# Reading a nanobody's interface with a DUF302 protein

The nanobody covers a patch of a DUF302 domain-containing protein made of strands, neighbouring loops and helical segments, where hydrophobic and polar side chains mingle.

Target: MAVIDHGANAKKVGLELPATQLIIFGKPEVGTKLMQAKRTVAIDLPQKMLIWDEGGKTKVAYNDPKVLLARHGAEVPAPMVAKITGLLSKLATGDEQ

Starting nanobody: QVQLVESGGGLVQAGGSLRLSCAASGFTFSIGIMYWYRQAPGKEREWVAAISLPGGSTRYADSVKGRFTISRDNAKNTVYLQMNSLKPEDTAVYYCNVKTFDEERGFRRYWGQGTQVTVSA

Folding the sequences together gives this model.
């Protein structure tokens, strides 16, 4: 897992950006299967979670796997796309299961 | 393993001040959103203050605005609660809490053991 602090990077060049952090994570087991379907998907992996501060509330976002795979023309079975989407949703909401 | 250890509680007279500390470990501190909660005897646990990611904003419950200040020292992985103009109704166990990202479980909350603050009239 890696973290990129976009706010700190903006500060280094004298620009203002409210707190914004990019979390980069993933399992090779999943990522490799996506890249086997379409090699260009690798430019968008590992998976990422964006967190930022907005008016004292913390917001979370991630790329929709369906849109991401479609952008590359990656042919991945719908059940697998749904599984990846479900996993990202659980990670973003903090599922304890 | 996420660990949060509160310290700095004690007995203080009304109008006095205390500074609570929360030493944090077992996670990437910079992506932790840090909170203070408190629980008085016979009452539900209530939120007191929050500090967002480094460089982010702070928020306070109405009952403590202007009296309490939350801060974080990212080099020491520590969160503070400066409590001024203390009142007897501030008497409670104060808990440190973090919401942070774990790549196996996602965003989760973790609690410290608490530190007692008692404000005498």
């Amino acid at each position: 897992m890696a973290v990129i602090d976009h706010g700190a990077n903006a500060k280094k060049v004298g620009l203002e950006l409210p707190a914004t952090q990019l979390i980069i994570f993933g399992k090779p087991e999943v990522g490799t299967k996506l890249m086997q379907a379409k090699r260009t998907v690798a430019i968008d992996l590992p998976q990422k979670m964006l967190i930022w501060d907005e008016g004292g509330k913390t917001k979370v976002a991630y790329n929709d796997p369906k849109v991401l795979l479609a952008r590359h023309g990656a042919e991945v079975p719908a059940p697998m796309v749904a599984k990846i989407t479900g996993l990202l949703s659980k990670l973003a909401t903090g599922d304890e299961q | 393993q996420v660990q949060l250890v509160e310290s700095g509680g004690g007995l203080v007279q009304a109008g006095g001040s205390l500074r609570l500390s929360c030493a944090a470990s077992g996670f990437t501190f910079s992506i932790g959103i840090m909170y203070w909660y408190r629980q008085a005897p016979g009452k539900e646990r209530e939120w007191v203050a929050a500090i967002s990611l480094p460089g982010g904003s702070t928020r306070y419950a109405d009952s403590v605005k202007g009296r309490f200040t939350i801060s974080r020292d990212n080099a020491k992985n520590t969160v503070y609660l400066q409590m001024n103009s203390l009142k007897p109704e501030d008497t409670a166990v104060y808990y440190c809490n973090v919401k942070t990202f774990d790549e196996e479980r996602g965003f989760r909350r973790y609690w410290g053991q608490g530190t007692q603050v008692t404000v005498s009239a």

Every structure and binding outcome here is computed by a model, not measured in an experiment. Numbering runs sequentially along each chain, without an antibody scheme. All substitutions are in the binder, and each variant is made from and compared with the working design, the best so far.

## L53M, G56D and S57I

In CDR2, L53 rests against target A19, Q21 and I51, and G56 grazes the target. S57 hydrogen-bonds to target D53 and G56. Do L53M, G56D and S57I push predicted affinity up or down?

Prediction: Down. The binder docks differently, with M53 on target V60, I57 on target T93 and D56 finding no lasting partner. Isoleucine lacks serine's hydroxyl, but no single substitution can be blamed.

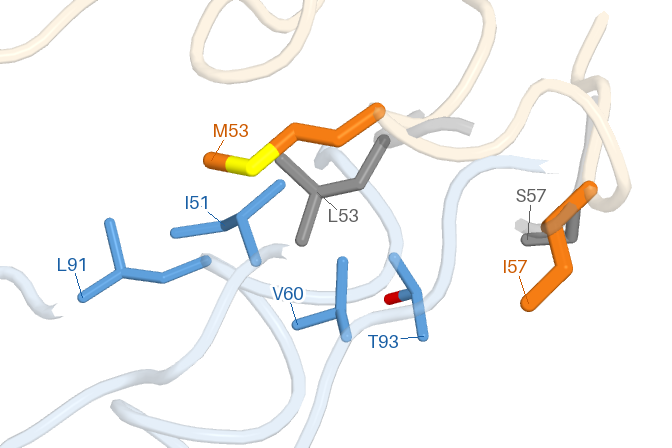
L53M and S57I near target I51, V60, L91 and T93, old binder overlaid on the new pose, with old side chains gray, new ones orange and target residues blue. Throughout, dashed lines are the polar contacts of just the one model drawn; a bond that most other predictions lack is treated as absent in the text.

## G32A, L53S and P54F

G32 in CDR1 has no regular partner, while L53 contacts target A19, Q21 and I51 and P54 skims the first two. Do G32A, L53S and P54F strengthen the modelled hold?

Prediction: No, it gets much weaker. No reliable pose emerges. Lost leucine packing and added bulk are both possible causes.

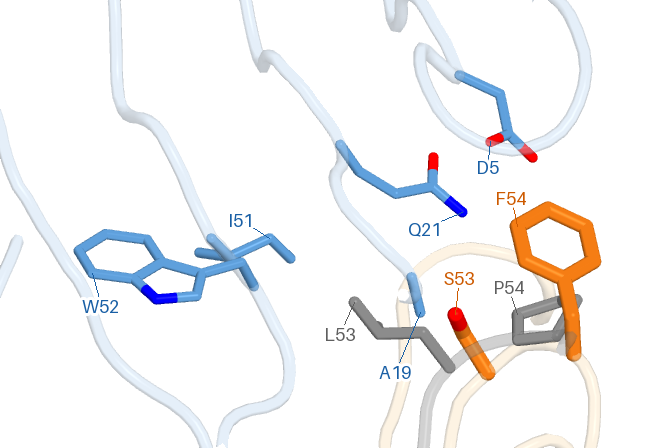
L53S and P54F on the earlier pose, near target A19, Q21 and I51.

## L53A, P54L and D102N

L53 and P54 sit by target A19 and Q21, and D102 in CDR3 brushes target L91. Do L53A, P54L and D102N compromise predicted binding?

Prediction: Yes, severely. The model cannot place the binder with confidence. Shrinking leucine while replacing rigid proline may disturb CDR2.

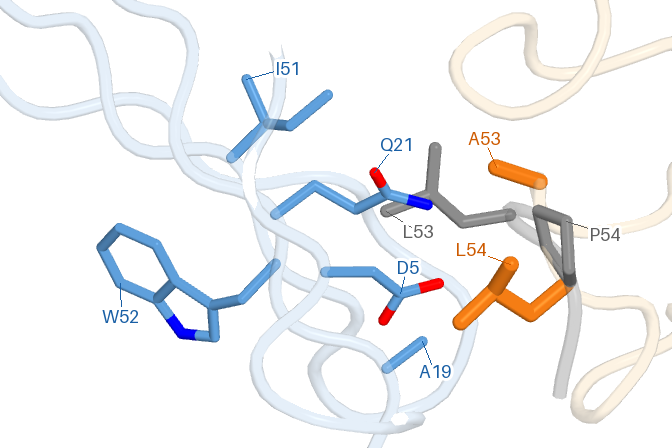
L53A and P54L on the earlier pose, near target A19, Q21 and I51.

## F101Y

F101 in CDR3 nestles among target M1, I23, F25, M49 and L91. How does F101Y compare with the working design?

Prediction: It probably underperforms. The pose shifts, and Y101 keeps only target M1. The added hydroxyl seems ill suited to this hydrophobic pocket.

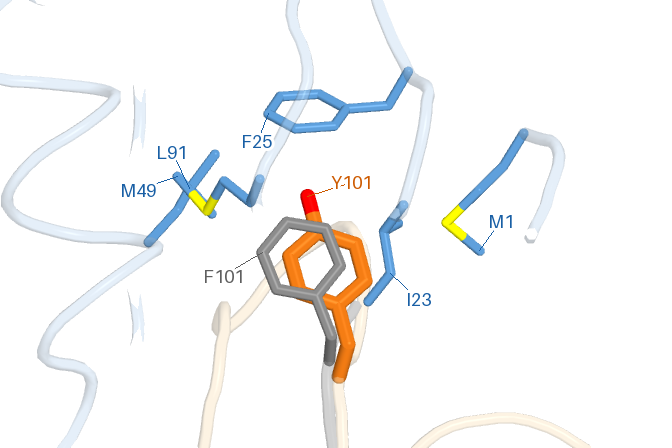
F101Y beside target M1, I23, F25, M49 and L91.

## S30I

S30 in CDR1 hydrogen-bonds to target Q21 through its backbone. How would you describe the impact of S30I?

Prediction: Strongly negative, most likely. No dependable pose is found. Losing serine need not break a backbone bond, so bulky, branched isoleucine may instead crowd or distort the loop.

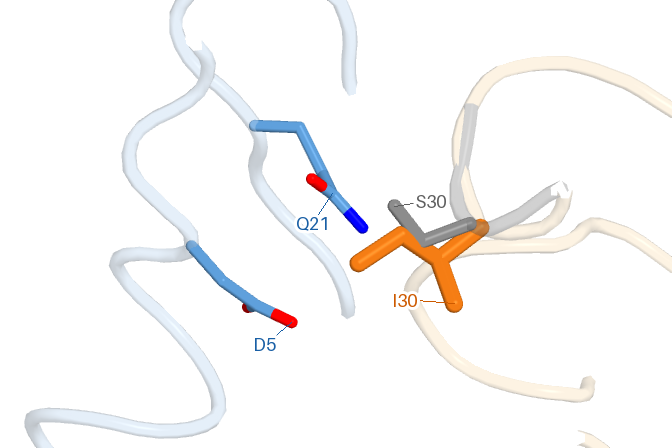
S30I on the earlier pose, near target D5 and Q21.

## L53A

L53 in CDR2 leans on target A19, Q21 and I51. Does L53A alone move predicted affinity up or down?

Prediction: Down. A53 makes a backbone hydrogen bond to target Q21, but the leucine's packing is gone and binder S52 loses target D53. Leucine probably fills space that a methyl group cannot.

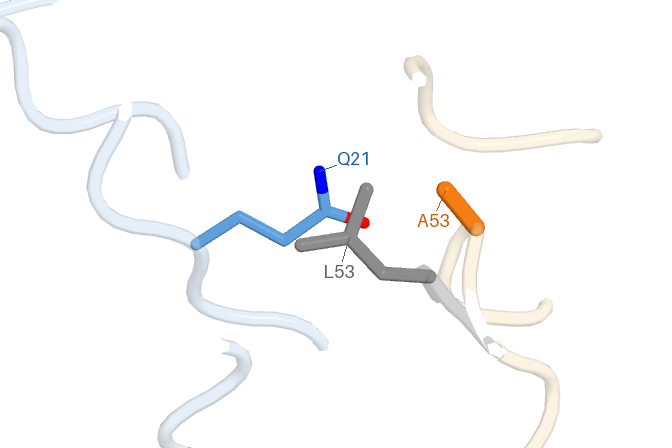
L53A by target Q21, old binder overlaid on the new pose.

## L53Q, E103D and G106A

L53 covers target A19, Q21 and I51. In CDR3, E103 touches target M1, and G106 skirts target L91 and G94. Do L53Q, E103D and G106A tighten the modelled grip?

Prediction: No, it weakens sharply. The placement becomes uncertain. Polar glutamine may suit the leucine's site poorly, though either CDR3 substitution could contribute.

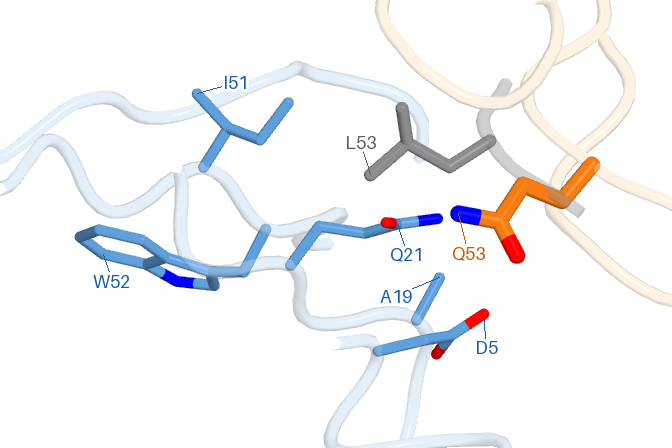
L53Q on the earlier pose, near target A19, Q21 and I51.

## I33Q

I33 in CDR1 lies against target T58. Does I33Q compromise predicted binding?

Prediction: No, it roughly matches the working design, which stays. Q33 keeps the contact and adds a hydrogen bond to target T58, whose hydroxyl suits an amide. Losses elsewhere, including binder L53's contact with target Q21, may cancel the gain.

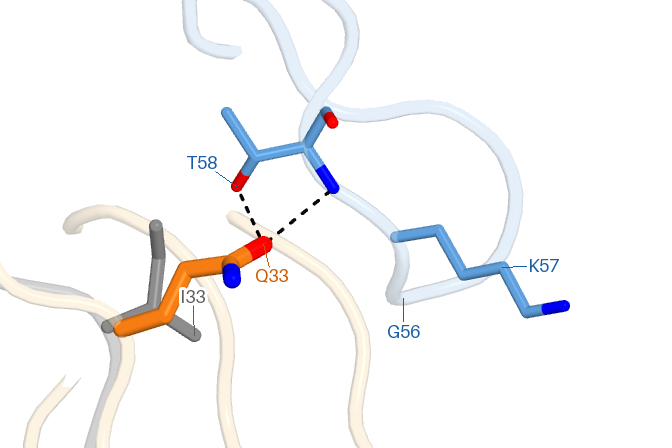
I33Q beside target G56, K57 and T58.

## G106I

G106 in CDR3 only brushes target L91 and G94. How does G106I measure up to the working design?

Prediction: It probably falls far short. The model settles on no convincing pose. Glycine may supply a backbone bend or close clearance that isoleucine cannot.

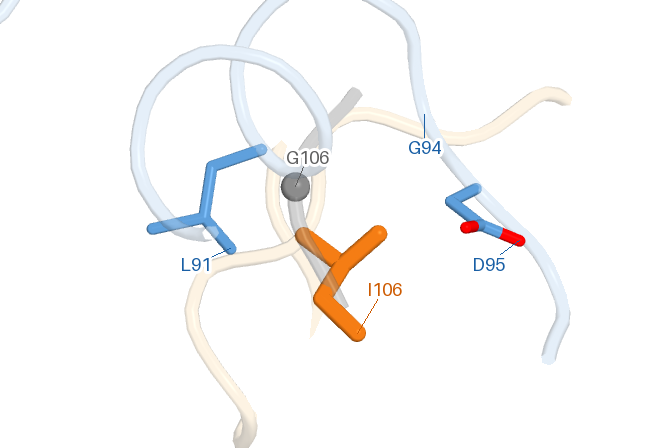
G106I on the earlier pose, near target L91, G94 and D95.

## F101E

F101 occupies the pocket of target M1, I23, F25, M49 and L91. What impact does F101E have?

Prediction: Very negative, most likely. No trustworthy pose remains. Burying a carboxylate among hydrophobic side chains is costly, which would explain a larger drop than with tyrosine.

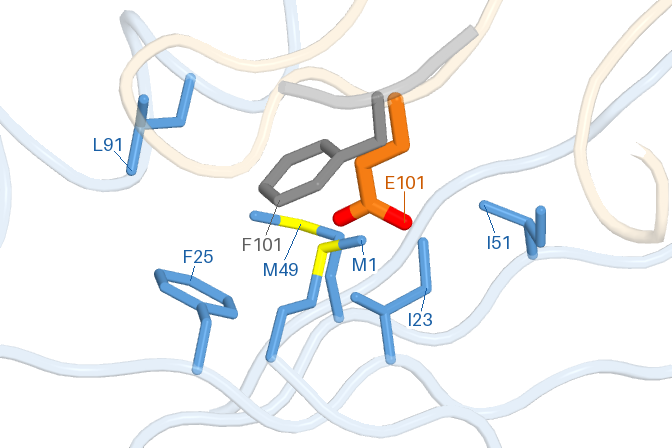
F101E on the earlier pose, near target I23, F25, M49 and L91.

## D102N

D102 in CDR3 makes glancing contact with target L91. Does D102N send predicted affinity up or down?

Prediction: Neither direction, it seems, and it is not kept. N102 is just as peripheral, so the charge looks dispensable. The earlier steep drop with L53A and P54L therefore more likely involves P54L or the combination.

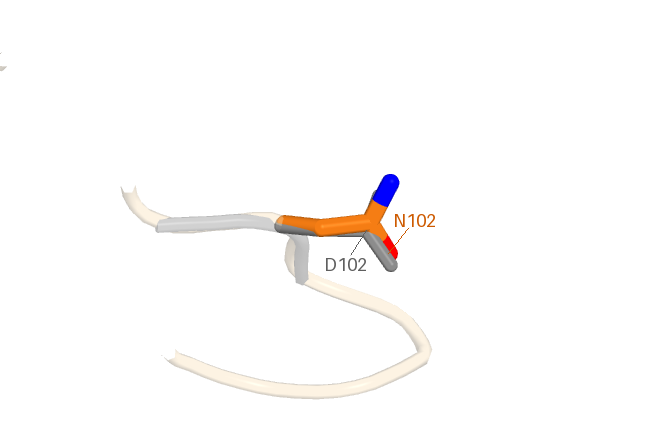
D102N, with no target residue close enough to draw.

## I33Q, S52F and F101Y

I33 touches target T58, S52 in CDR2 hydrogen-bonds to target D53, and F101 fills the hydrophobic pocket. Do I33Q, S52F and F101Y strengthen predicted binding?

Prediction: No, it becomes far weaker. The docking is unresolved. The drop exceeds that of F101Y alone, and I33Q alone is neutral, so S52F, which trades a hydroxyl for a large ring, is a suspect, as is the combination.

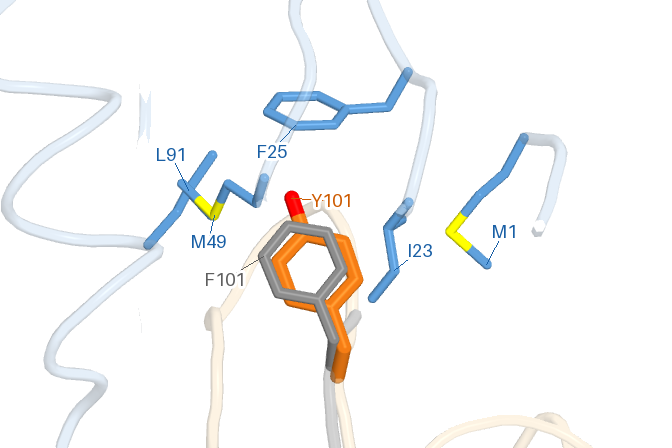
F101Y beside target M1, I23, F25, M49 and L91.

## G56I, E104Q and F107W

G56 grazes target A19 and D53. In CDR3, E104 forms a salt bridge with target K27, while F107 contacts target M49, I51, V60 and A92 and bonds backbone to backbone with target L91. Do G56I, E104Q and F107W compromise modelled binding?

Prediction: Yes. W107 keeps those contacts, adding target I23 and a backbone bond to target D95, but I56 and Q104 have no steady partners. The lost salt bridge and looser CDR1 and CDR2 packing may outweigh the larger ring; their shares are unknown.

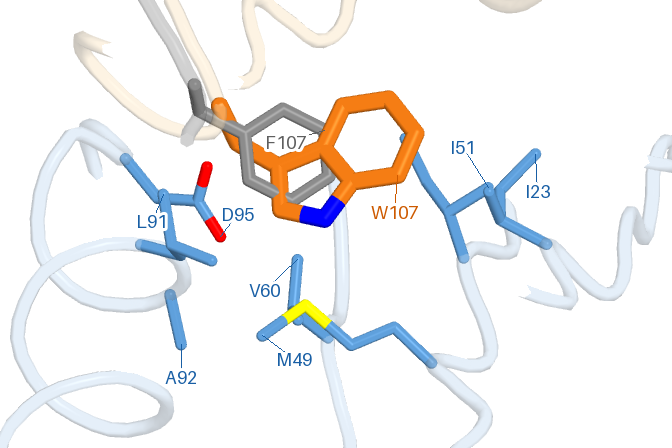
F107W among target I23, M49, I51, V60, L91, A92 and D95.

## D102T

D102 sits at the fringe of target L91. How does D102T fare against the working design?

Prediction: It probably matches it, and is set aside. T102 has no consistent contact. Binder K99 gains a salt bridge to target E96 while binder E104 loses its bridge to target K27, perhaps an even trade.

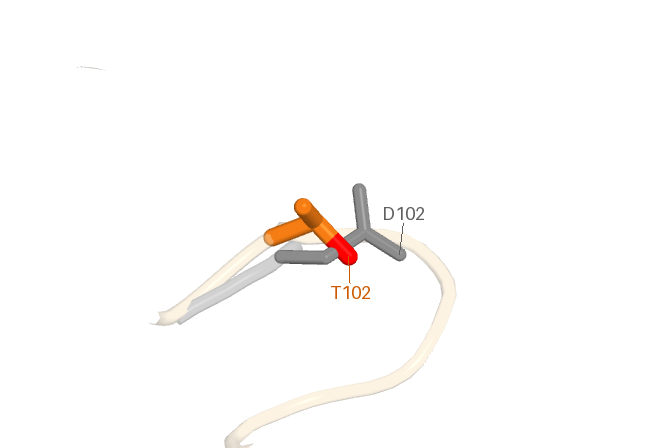
D102T, with no target residue within drawing range.

## R59N

R59 in CDR2 rests on target G56. How would you describe the impact of R59N?

Prediction: Positive, most likely, and this becomes the working design. N59 only skims target D53 and G55, but the pose shifts. Binder G32 replaces S30 in hydrogen-bonding to target Q21, and binder I33 moves from target T58 to A19 and I51. A shorter side chain may let the binder settle better, though F101Y gives a similar rearrangement without benefit.

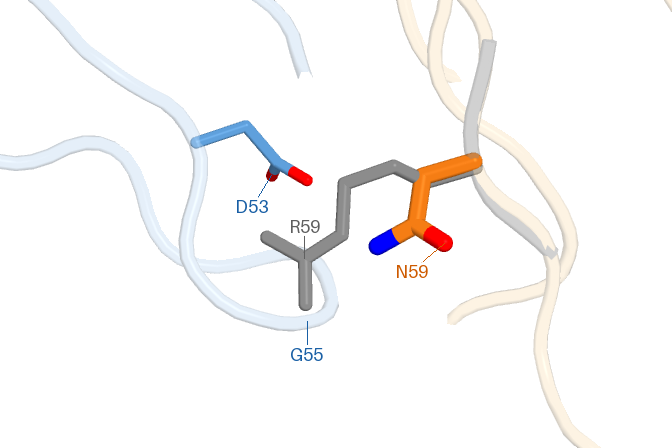
R59N near target D53 and G55, old binder overlaid on the new pose.

## I33E, Y35N and R109M

I33 now contacts target A19, I51, W52 and D53. Y35 in CDR1 hydrogen-bonds to target D53 and T58, and R109 in CDR3 to target T58 and D95. Do I33E, Y35N and R109M raise or lower predicted affinity?

Prediction: They lower it greatly. In a shifted pose, E33 hydrogen-bonds to target T58, N35 loses contact and M109 merely brushes target E96. Hydrophobic packing and a polar network vanish together, and either could matter.

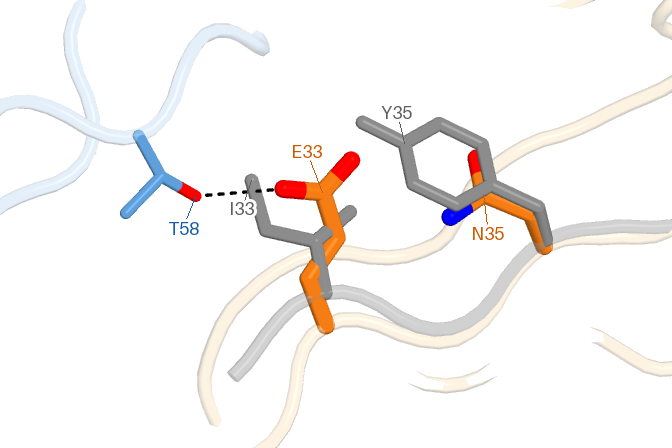
I33E and Y35N near target T58, old binder overlaid on the new pose.

## S57K

S57 in CDR2 now lightly touches target G7, A8, L17, P18 and A19. Does S57K strengthen the modelled hold?

Prediction: No, it gets much weaker. K57 lies against target G56 instead, and binder I33 and S52 both lose target A19. The long, charged chain may not fit where serine sits.

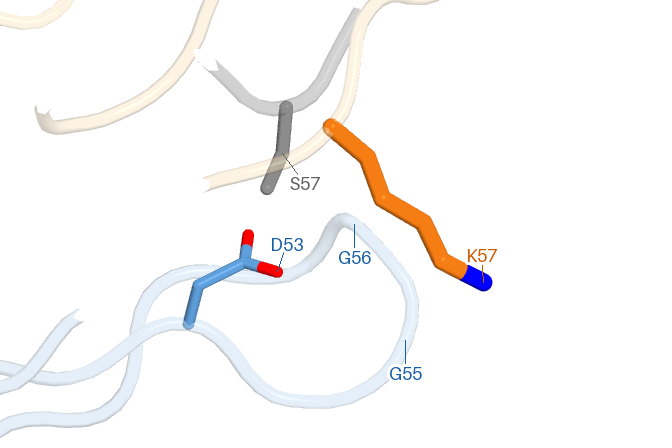
S57K near target D53, G55 and G56, old binder overlaid on the new pose.

## Y35W, P54K and N59S

Y35 hydrogen-bonds to target D53 and T58, P54 grazes target Q21, and N59 skims target D53 and G55. Do Y35W, P54K and N59S compromise predicted binding?

Prediction: No, they improve it, and all are carried forward. W35 and S59 hydrogen-bond to target D53, with W35 also resting on target T58. K54 lies along target V3 and bonds to its backbone, while binder S52 and G55 gain bonds to target D5. Supplying donors to these aspartates plausibly helps, but no substitution is isolated.

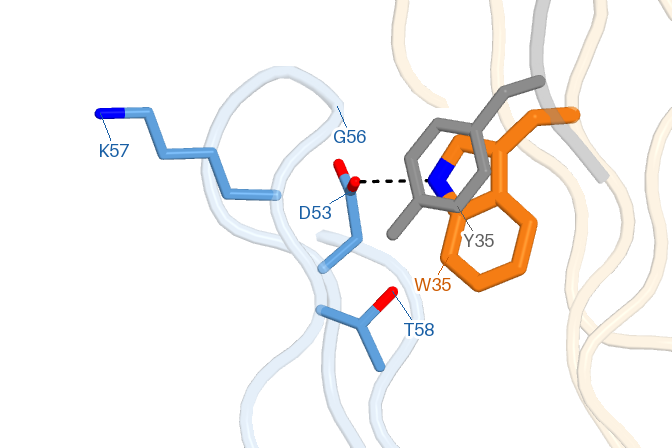
Y35W beside target D53, G56, K57 and T58.

## F101D

F101 still sits among target M1, I23, F25, M49 and L91. How does F101D compare with the working design?

Prediction: It probably underperforms by a wide margin. No credible pose appears. Like glutamate, aspartate presumably leaves the pocket unfilled and brings an unpartnered charge.

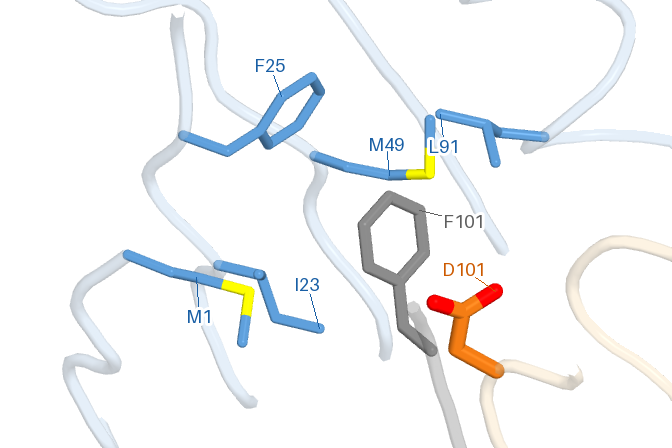
F101D on the earlier pose, near target M1, I23, F25, M49 and L91.

## What the predictions favor

The best design carries Y35W, P54K and R59S, the last reached through asparagine. It is predicted to bind far better than the start, with a confidently modelled interface.

Final nanobody: QVQLVESGGGLVQAGGSLRLSCAASGFTFSIGIMWWYRQAPGKEREWVAAISLKGGSTSYADSVKGRFTISRDNAKNTVYLQMNSLKPEDTAVYYCNVKTFDEERGFRRYWGQGTQVTVSA

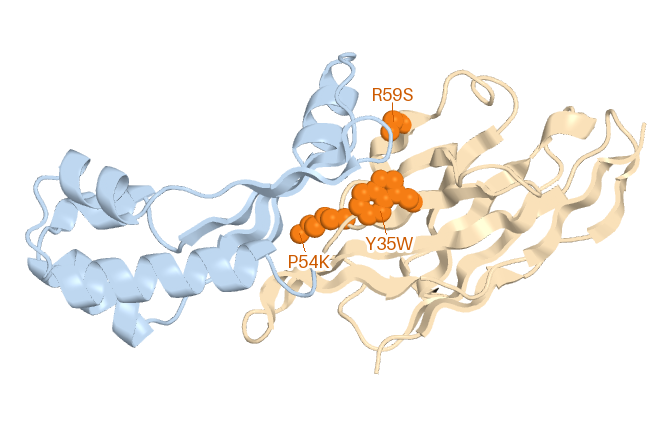
The final complex, target pale blue and binder pale orange, with side chains that differ from the start as orange spheres.

The predictions favor a hydrophobic core ringed by hydrogen bonds. Binder F101 fills the pocket of target M1, I23, F25, M49 and L91, where phenylalanine beats tyrosine and both acids. Binder F107 covers the adjoining patch around target I51, V60 and A92, and binder I33 offers a hydrophobic face to target A19, I51 and W52.

Around this core, binder W35 and S59 donate hydrogen bonds to target D53, and binder S52 and G55 to target D5. Binder K54 reaches target V3, the CDR1 backbone holds target Q21, and binder K99 and R109 pair with target E96. Binder position 102 tolerates asparagine or threonine without gain.

The models favor keeping binder L53, small residues at binder positions 30, 57 and 106, and something shorter than arginine at 59. They disfavor bulk at those small sites and polar or acidic groups in the F101 pocket.